# Substitutions in an antibody Fv against the ACT domain of GTP pyrophosphokinase

The target was the ACT domain of GTP pyrophosphokinase from Photobacterium angustum.

Target sequence: TVRVTASERNGLLKELTNTLMNEKVKVAGMKSRVDYKKQMSIMDFELELTDLEVLGRVLKRIEQVKDVAEAKRLYG

Starting Fv, with each chain numbered sequentially: VH: QVQLVQSGAEVKKPGASVKVSCKAFGYTFGDYFIHWVRQAPGQGLEWVGWIYPLLGNTNYAQKFQGRVTMTRDTSISTAYMELSRLRSDDTAVYYCARKDLGEDSPSLMDYWGQGTMVTVSS VL: DIQMTQSPSSVSASVGDRVTIACRASQNVNNNLNWYQQRPGKAPQLLIYAASNLQSGVPSRFSGSGSGTDFTLTINSLQPEDFATYYCQQLVINGATFGGGTKLEIK

Predicted complex (target, then binder):
Amino acid sequence: TVRVTASERNGLLKELTNTLMNEKVKVAGMKSRVDYKKQMSIMDFELELTDLEVLGRVLKRIEQVKDVAEAKRLYG
Amino acid sequence: QVQLVQSGAEVKKPGASVKVSCKAFGYTFGDYFIHWVRQAPGQGLEWVGWIYPLLGNTNYAQKFQGRVTMTRDTSISTAYMELSRLRSDDTAVYYCARKDLGEDSPSLMDYWGQGTMVTVSS
Amino acid sequence: DIQMTQSPSSVSASVGDRVTIACRASQNVNNNLNWYQQRPGKAPQLLIYAASNLQSGVPSRFSGSGSGTDFTLTINSLQPEDFATYYCQQLVINGATFGGGTKLEIK
């Protein structure tokens, strides 16, 4: 699971989805919530990955998307 | 030109399931969420959930978790909402509405279907 | 997790009157607040988005204001077609929350 924390904007999900598809990553699921105190959207993507080097590259690419504050792997 | 056309009215018994369809016209189906919103007679609007047709992923209001399933068939630009284990308080008009996911587009529901009345009675 | 509270629940007014409808969010929603009009037996129609922007085709007698938690919809010089129910709505990636509605009735 990869958690993306970002400032809320309408086109964000589409841009994130395109980023994942361009890296050939299959999205098995996604859940979202809003942290109103921080004014941030939190999106948990379930990704089908077999390679940690791909995960590292994907996280860097996601963090380059406008309004994204953080992308990280969740254990658990 | 943009239009959402919903399936016809349904009458169901408690415990049954209902599946409502929403066919989209005049736009690229995958570029927009389809939201489902219901309205019990004489009551306000209540959000049920959304489906993102490109990926098929969904998000449901907590109240409906475990009873609602939203699906789509991209080949015919149609979204579906199935609600199971129906109760009398599920009696409502069910609307589909689209939300633009375009860059720089505001977060709003600009086009709505005509509504589908679902009546749950003994 | 957010609650949207509208007031009043109904209001009676005459053609030509000015009416103000309030919407309060339980959390700061910045300007992510929309207003919809619903006539009896019809689907809702978008009036105002992002707190203050008129949707295309909406008459200029409608206006919205506010940010954060407190928002208002104002209708100047009411027309007969304005007698309907009005809903505020917060819409984010997580989903939507609607206010309870305000029924505007002719007096």

All structures and binding outcomes described here were computed predictions, and none was measured.

## Design 1: heavy D100->I + heavy S105->N

With heavy D100->I + heavy S105->N, predicted affinity was lower than for the starting design. Both original CDR-H3 residues had made backbone hydrogen bonds with target N10, but the variant could not be placed reliably on the target. Side chains influence backbone shape, so the loop may have shifted, although neither substitution could be blamed alone. Both were dropped.

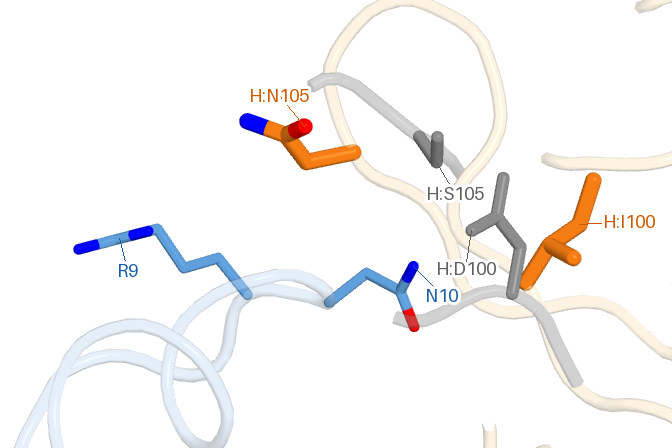
Heavy D100->I + heavy S105->N laid onto the earlier pose near target R9 and N10, with old side chains gray, new ones orange and target residues blue. The close-ups each come from a single predicted structure, whose polar contacts are dashed; some don't hold up in repeat predictions, and the text doesn't count them.

## Design 2: light Q90->F

The light Q90->F variant was predicted to bind worse than the starting design. In CDR-L3, the glutamine had rested against target Y36 and formed a hydrogen bond with it. Phenylalanine is bulkier and has no amide to make that bond, which may explain the loss, though the new binding geometry was uncertain. Glutamine was retained.

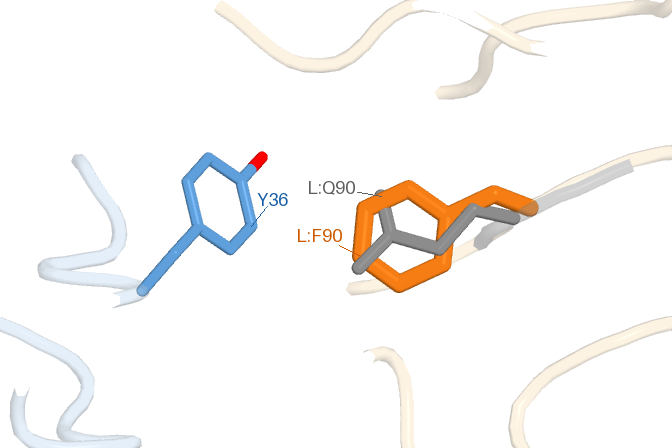
Light Q90->F beside target Y36.

## Design 3: heavy F33->L

Heavy F33->L gave higher predicted affinity than the starting design. Both side chains touched target L13 from CDR-H1, so the differences lay nearby. Heavy W50 gained contact with target L13, heavy Y52 reached target K14, and heavy N59 formed a hydrogen bond with target S32, while heavy D31 lost its salt bridge to target K14. The smaller leucine perhaps let its neighbours settle closer. This became the best design so far.

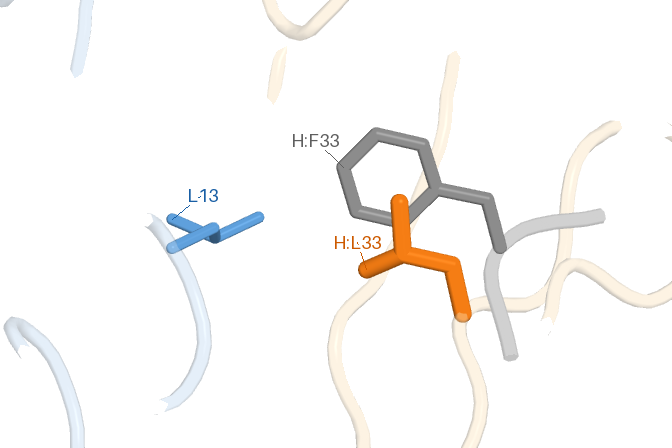
Heavy F33->L beside target L13.

## Design 4: heavy Y52->D

After heavy Y52->D, predicted affinity was far lower than for the best design so far. The CDR-H2 tyrosine had covered target L13, K14 and T17, whereas the variant had no dependable placement. Although aspartate can pair with lysine, it is short and costly to strip of water, and it probably could not replace the ring's broad surface. Tyrosine stayed.

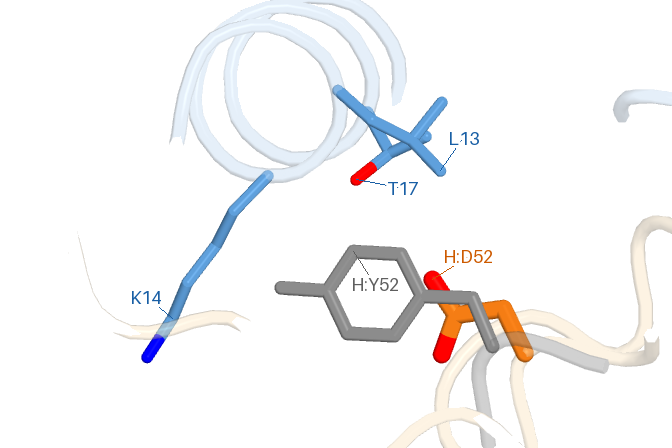
Heavy Y52->D with target L13, K14 and T17.

## Design 5: heavy W50->V + light N30->Y

The combination heavy W50->V + light N30->Y was predicted to bind worse than the best design so far and was set aside. Tryptophan had spanned target L13 and M30, but valine made no consistent contact. On the light chain, tyrosine leaned against target Q39, where asparagine had made a hydrogen bond.

Elsewhere, heavy L33, Y52 and L54 lost contact with target L13, K14 and M21, respectively, while the gains included a restored salt bridge from heavy D31 to target K14. Looser nonpolar packing was a plausible cause, but the substitutions were not tested separately.

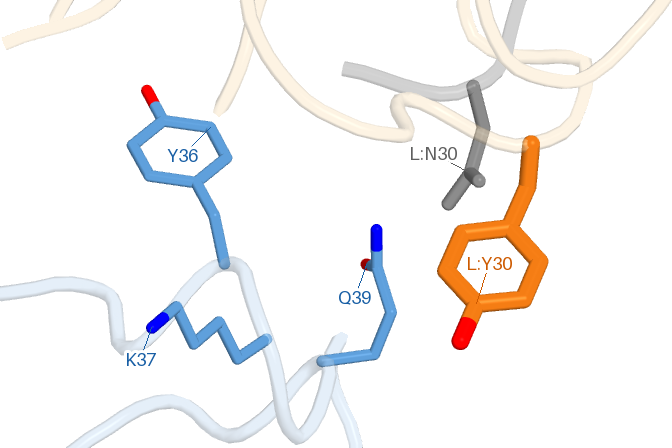
Light N30->Y with target Y36, K37 and Q39.

## Design 6: heavy L55->R

Heavy L55->R brought predicted affinity far below that of the best design so far. Leucine had lain against target T17, and with arginine the complex could not be modelled with confidence. A long, charged side chain was probably hard to accommodate where CDR-H2 met the target helix. Leucine was kept.

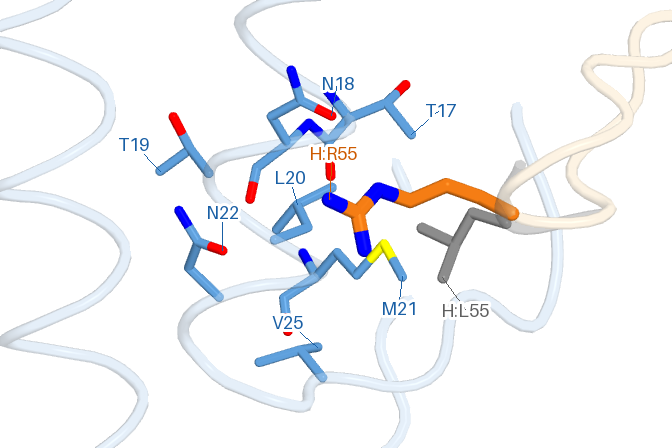
Heavy L55->R laid onto the earlier pose near target T17, N18, M21 and their neighbours.

## Design 7: heavy K99->Q

Heavy K99->Q left predicted affinity about level with the best design so far. Glutamine preserved the hydrogen bond that lysine had made to target N10, suggesting that this CDR-H3 position did not need a positive charge. Heavy S107 also gained a hydrogen bond to that asparagine, and light I93 traded packing against target E8 for target M30. The best design so far was unchanged.

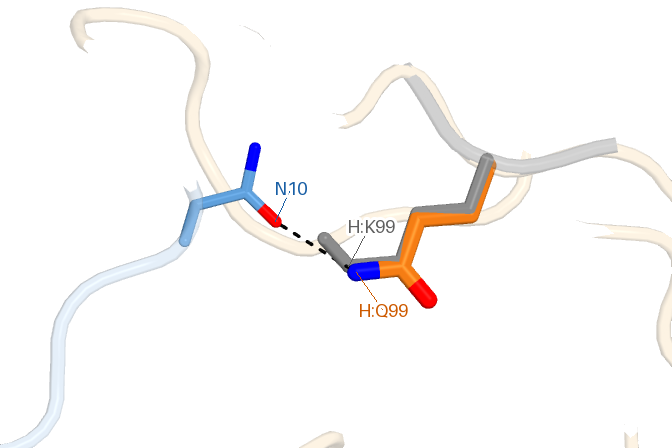
Heavy K99->Q beside target N10.

## Design 8: heavy Y52->R

With heavy Y52->R, the Fv was predicted to bind far worse than the best design so far. No trustworthy arrangement replaced the tyrosine's contacts with target L13, K14 and T17. Arginine might have been repelled by target K14, but aspartate had also fared badly here, so loss of the uncharged aromatic surface was the simpler inference. The substitution was discarded.

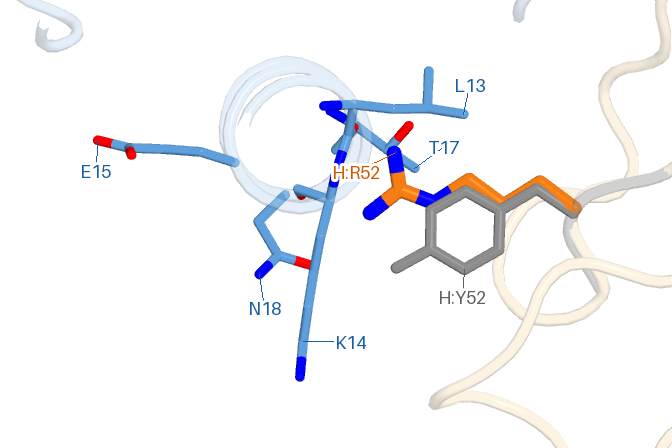
Heavy Y52->R laid onto the earlier pose near target L13, K14, E15, T17 and N18.

## Design 9: heavy L54->D

For heavy L54->D, predicted affinity was much lower than for the best design so far. This CDR-H2 leucine had touched target M21, while the aspartate variant's position remained unresolved. Methionine offers a carboxylate little in exchange for lost water, so the site probably favored a nonpolar partner. Leucine remained.

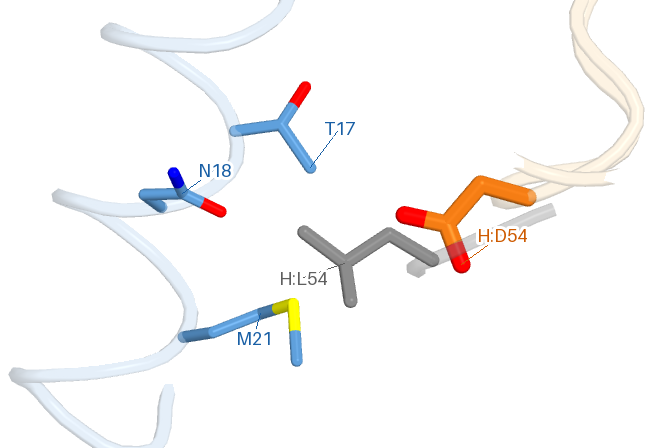
Heavy L54->D with target T17, N18 and M21.

## Design 10: light N94->D

The light N94->D variant was predicted to bind about as well as the best design so far and was not adopted. In CDR-L3, asparagine had contacted target S32 and R33, with a hydrogen bond to the serine. Aspartate lay against target R33 and V34 instead, with no salt bridge evident. Light I93 meanwhile gained a backbone hydrogen bond to target S32, which may have compensated.

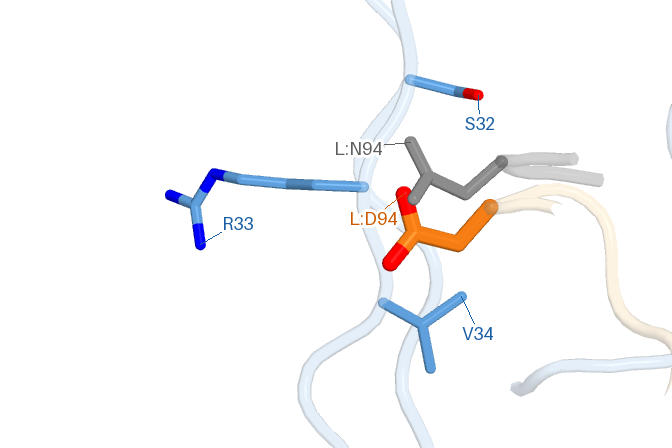
Light N94->D with target S32, R33 and V34.

## Design 11: light N94->S

Light N94->S raised predicted affinity above that of the best design so far. Serine stayed against target S32 and R33 but lacked the asparagine's hydrogen bond, so the contacts did not explain the gain. A smaller side chain may simply have fitted more easily beside the target strand. It was carried forward with heavy F33->L.

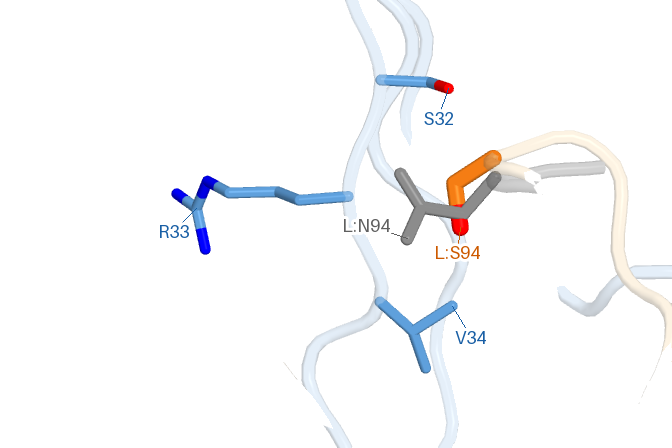
Light N94->S with target S32, R33 and V34.

## Design 12: heavy N59->L + heavy K99->Q

With heavy N59->L + heavy K99->Q, the Fv was predicted to bind better than the best design so far, and both were kept. Heavy position 59 exchanged a hydrogen bond with target S32 for packing against target M30 and K31, whose long side chains offer nonpolar surface. Heavy Q99 maintained the hydrogen bond to target N10, and heavy S107 added another. Heavy L101 lost contact with target L13, and heavy E103 lost a salt bridge to target R9.

Since heavy K99->Q alone had been neutral on an earlier background, leucine was the likelier source of the gain, though a joint effect remained possible.

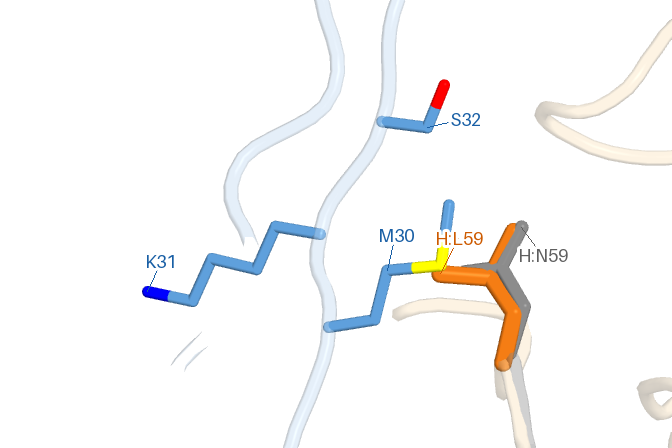
Heavy N59->L with target M30, K31 and S32.

## Design 13: light I93->W

Light I93->W gave far lower predicted affinity than the best design so far and was rejected. Isoleucine had nestled among target E8, L12, L13 and M43, with a backbone hydrogen bond to the glutamate. Tryptophan kept much of this and extended to target M30, S32 and S41. However, heavy L59 lost target M30, light V92 lost target V34, and light Q90 lost its hydrogen bond to target Y36. The large ring apparently made room at its neighbours' expense.

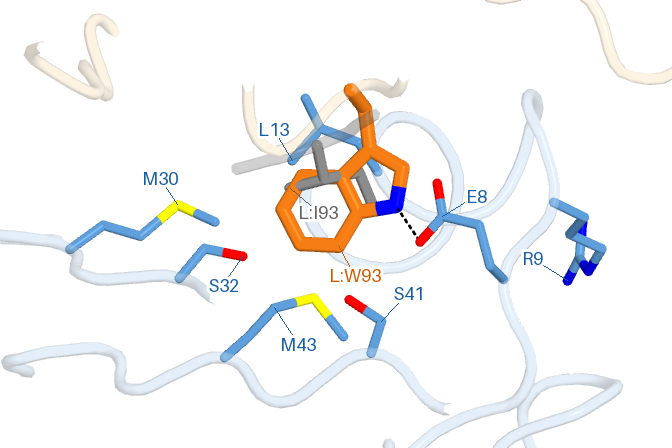
Light I93->W among target E8, L13, M30, S32, S41 and M43.

## Design 14: heavy L59->N + light L33->F

Heavy L59->N + light L33->F lowered predicted affinity relative to the best design so far, so neither was kept. Asparagine recovered its hydrogen bond to target S32 but gave up target M30 and K31. Light position 33 had no lasting target contact with either side chain, although light V92 lost touch with target V34. The result fitted a preference for leucine at heavy 59, without excluding an indirect effect of the phenylalanine.

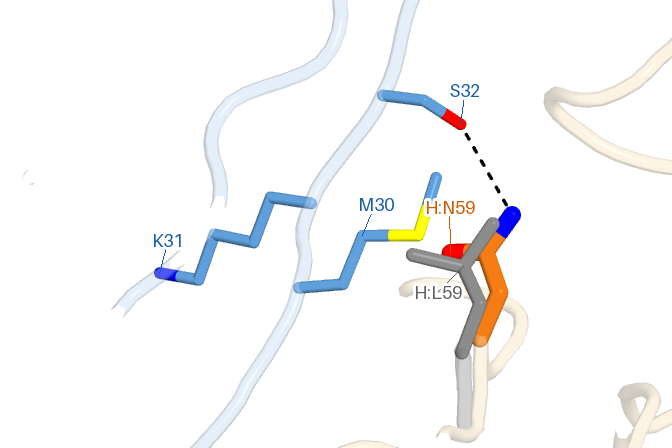
Heavy L59->N with target M30, K31 and S32.

## Design 15: heavy L101->Y + light Q27->Y

The design carrying heavy L101->Y + light Q27->Y was predicted to bind much worse than the best design so far. Heavy L101 had touched target K14, and tyrosine additionally reached target N10, G11 and L13. Light position 27 stayed against target Y36. Yet light N30 lost its hydrogen bond to target Q39, and light I93 parted from target L12. Extra bulk at either site may have disturbed the fit, and both substitutions were dropped.

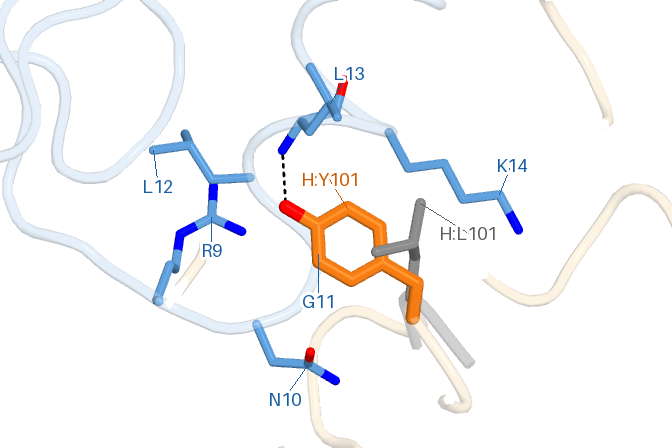
Heavy L101->Y beside target residues R9 through K14.

## Design 16: heavy N57->L

With heavy N57->L, predicted affinity was higher than for the best design so far. Asparagine had formed a hydrogen bond with target T17 and touched target V27, whereas leucine lay over target G29 and M30. Glycine leaves a strand's surface open, and beside methionine it plausibly made a good seat for a medium nonpolar side chain. Heavy Y52 lost contact with target K14 and light I93 with target L12, but the substitution was carried forward.

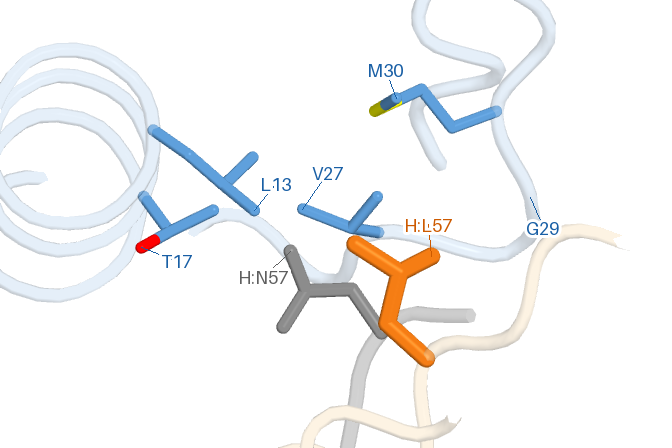
Heavy N57->L with target L13, T17, V27, G29 and M30.

## Design 17: heavy G102->H + light S94->Y

Heavy G102->H + light S94->Y produced far lower predicted affinity than the best design so far. Histidine kept the glycine's backbone hydrogen bond to target N10. Tyrosine retained target S32 and R33, reached target V34 and formed a hydrogen bond with target Y36, while light I93 regained target L12. These contacts did not account for the decline. Loop strain from replacing glycine and crowding by tyrosine were both possible, and neither substitution was retained.

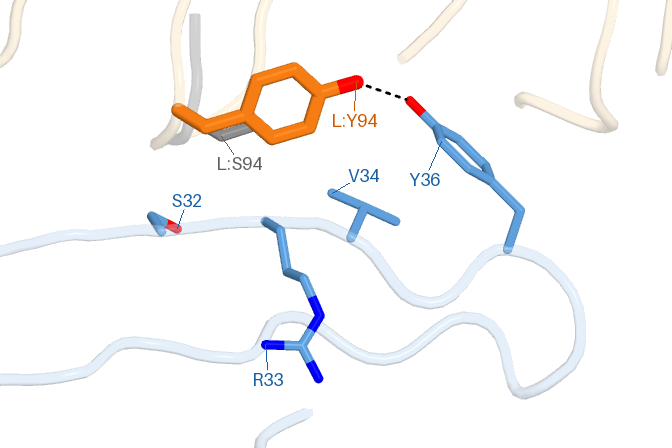
Light S94->Y with target S32, R33, V34 and Y36.

## Design 18: heavy L57->W

The heavy L57->W variant was predicted to bind far worse than the best design so far. Tryptophan left the leucine's site on target G29 and M30 and reached target L13, T17, L20, V27 and F45 instead. Because leucine outperformed both asparagine and tryptophan, this position seemed to need moderate size as well as nonpolar character. Leucine stayed.

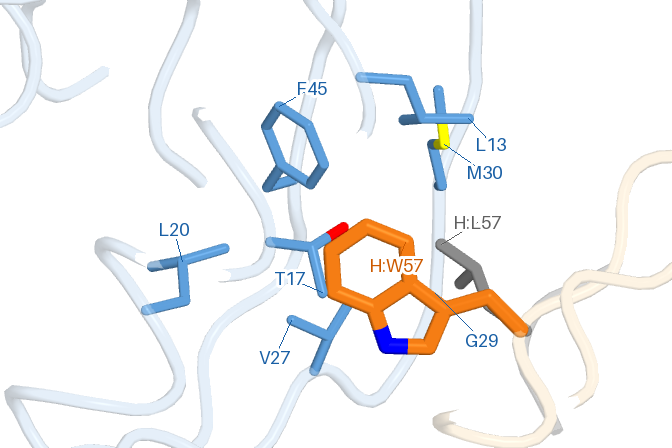
Heavy L57->W among target L13, T17, L20, V27, G29, M30 and F45.

## The final design

Design 16 was the best overall and was predicted to bind far better than the start, with a confidently modelled interface. It combined heavy F33->L + heavy N57->L + heavy N59->L + heavy K99->Q + light N94->S.

Final sequence: VH: QVQLVQSGAEVKKPGASVKVSCKAFGYTFGDYLIHWVRQAPGQGLEWVGWIYPLLGLTLYAQKFQGRVTMTRDTSISTAYMELSRLRSDDTAVYYCARQDLGEDSPSLMDYWGQGTMVTVSS VL: DIQMTQSPSSVSASVGDRVTIACRASQNVNNNLNWYQQRPGKAPQLLIYAASNLQSGVPSRFSGSGSGTDFTLTINSLQPEDFATYYCQQLVISGATFGGGTKLEIK

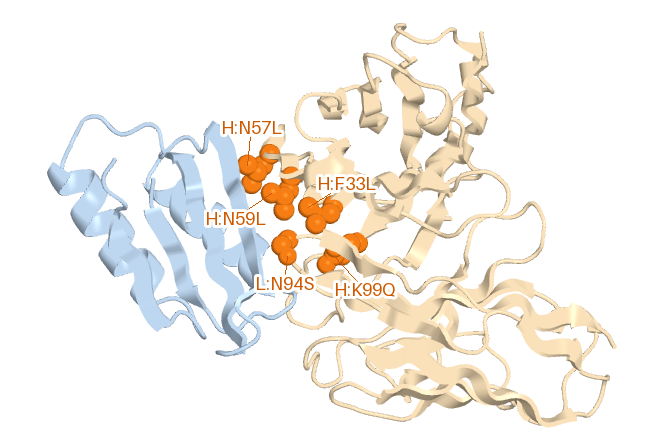
The whole final complex, with the target pale blue, the binder pale orange and side chains that differ from the start as orange spheres.

## What this target wants from a binder

The predictions favored a nonpolar heavy-chain surface over target L13, T17, M21, G29 and M30, built from aromatic heavy W50 and Y52 and leucines at heavy 33, 54, 55, 57 and 59. Target N10 was held by hydrogen bonds from heavy Q99 and S107 and by backbone hydrogen bonds involving heavy D100, G102 and S105. Lysine and glutamine served about equally at heavy 99.

On the light chain, the favored pattern placed polar Q90 and N30 against target Y36 and Q39, respectively. It also put light I93 among target E8, L13 and M43, and a small serine at light 94 beside target S32 and R33.

The predictions argued against charge at heavy 52, 54 and 55, tryptophan at heavy 57 or light 93, and phenylalanine at light 90. Several bulky replacements touched more of the target yet lowered predicted affinity, which suggested that a side chain's fit among its neighbours mattered more than its reach.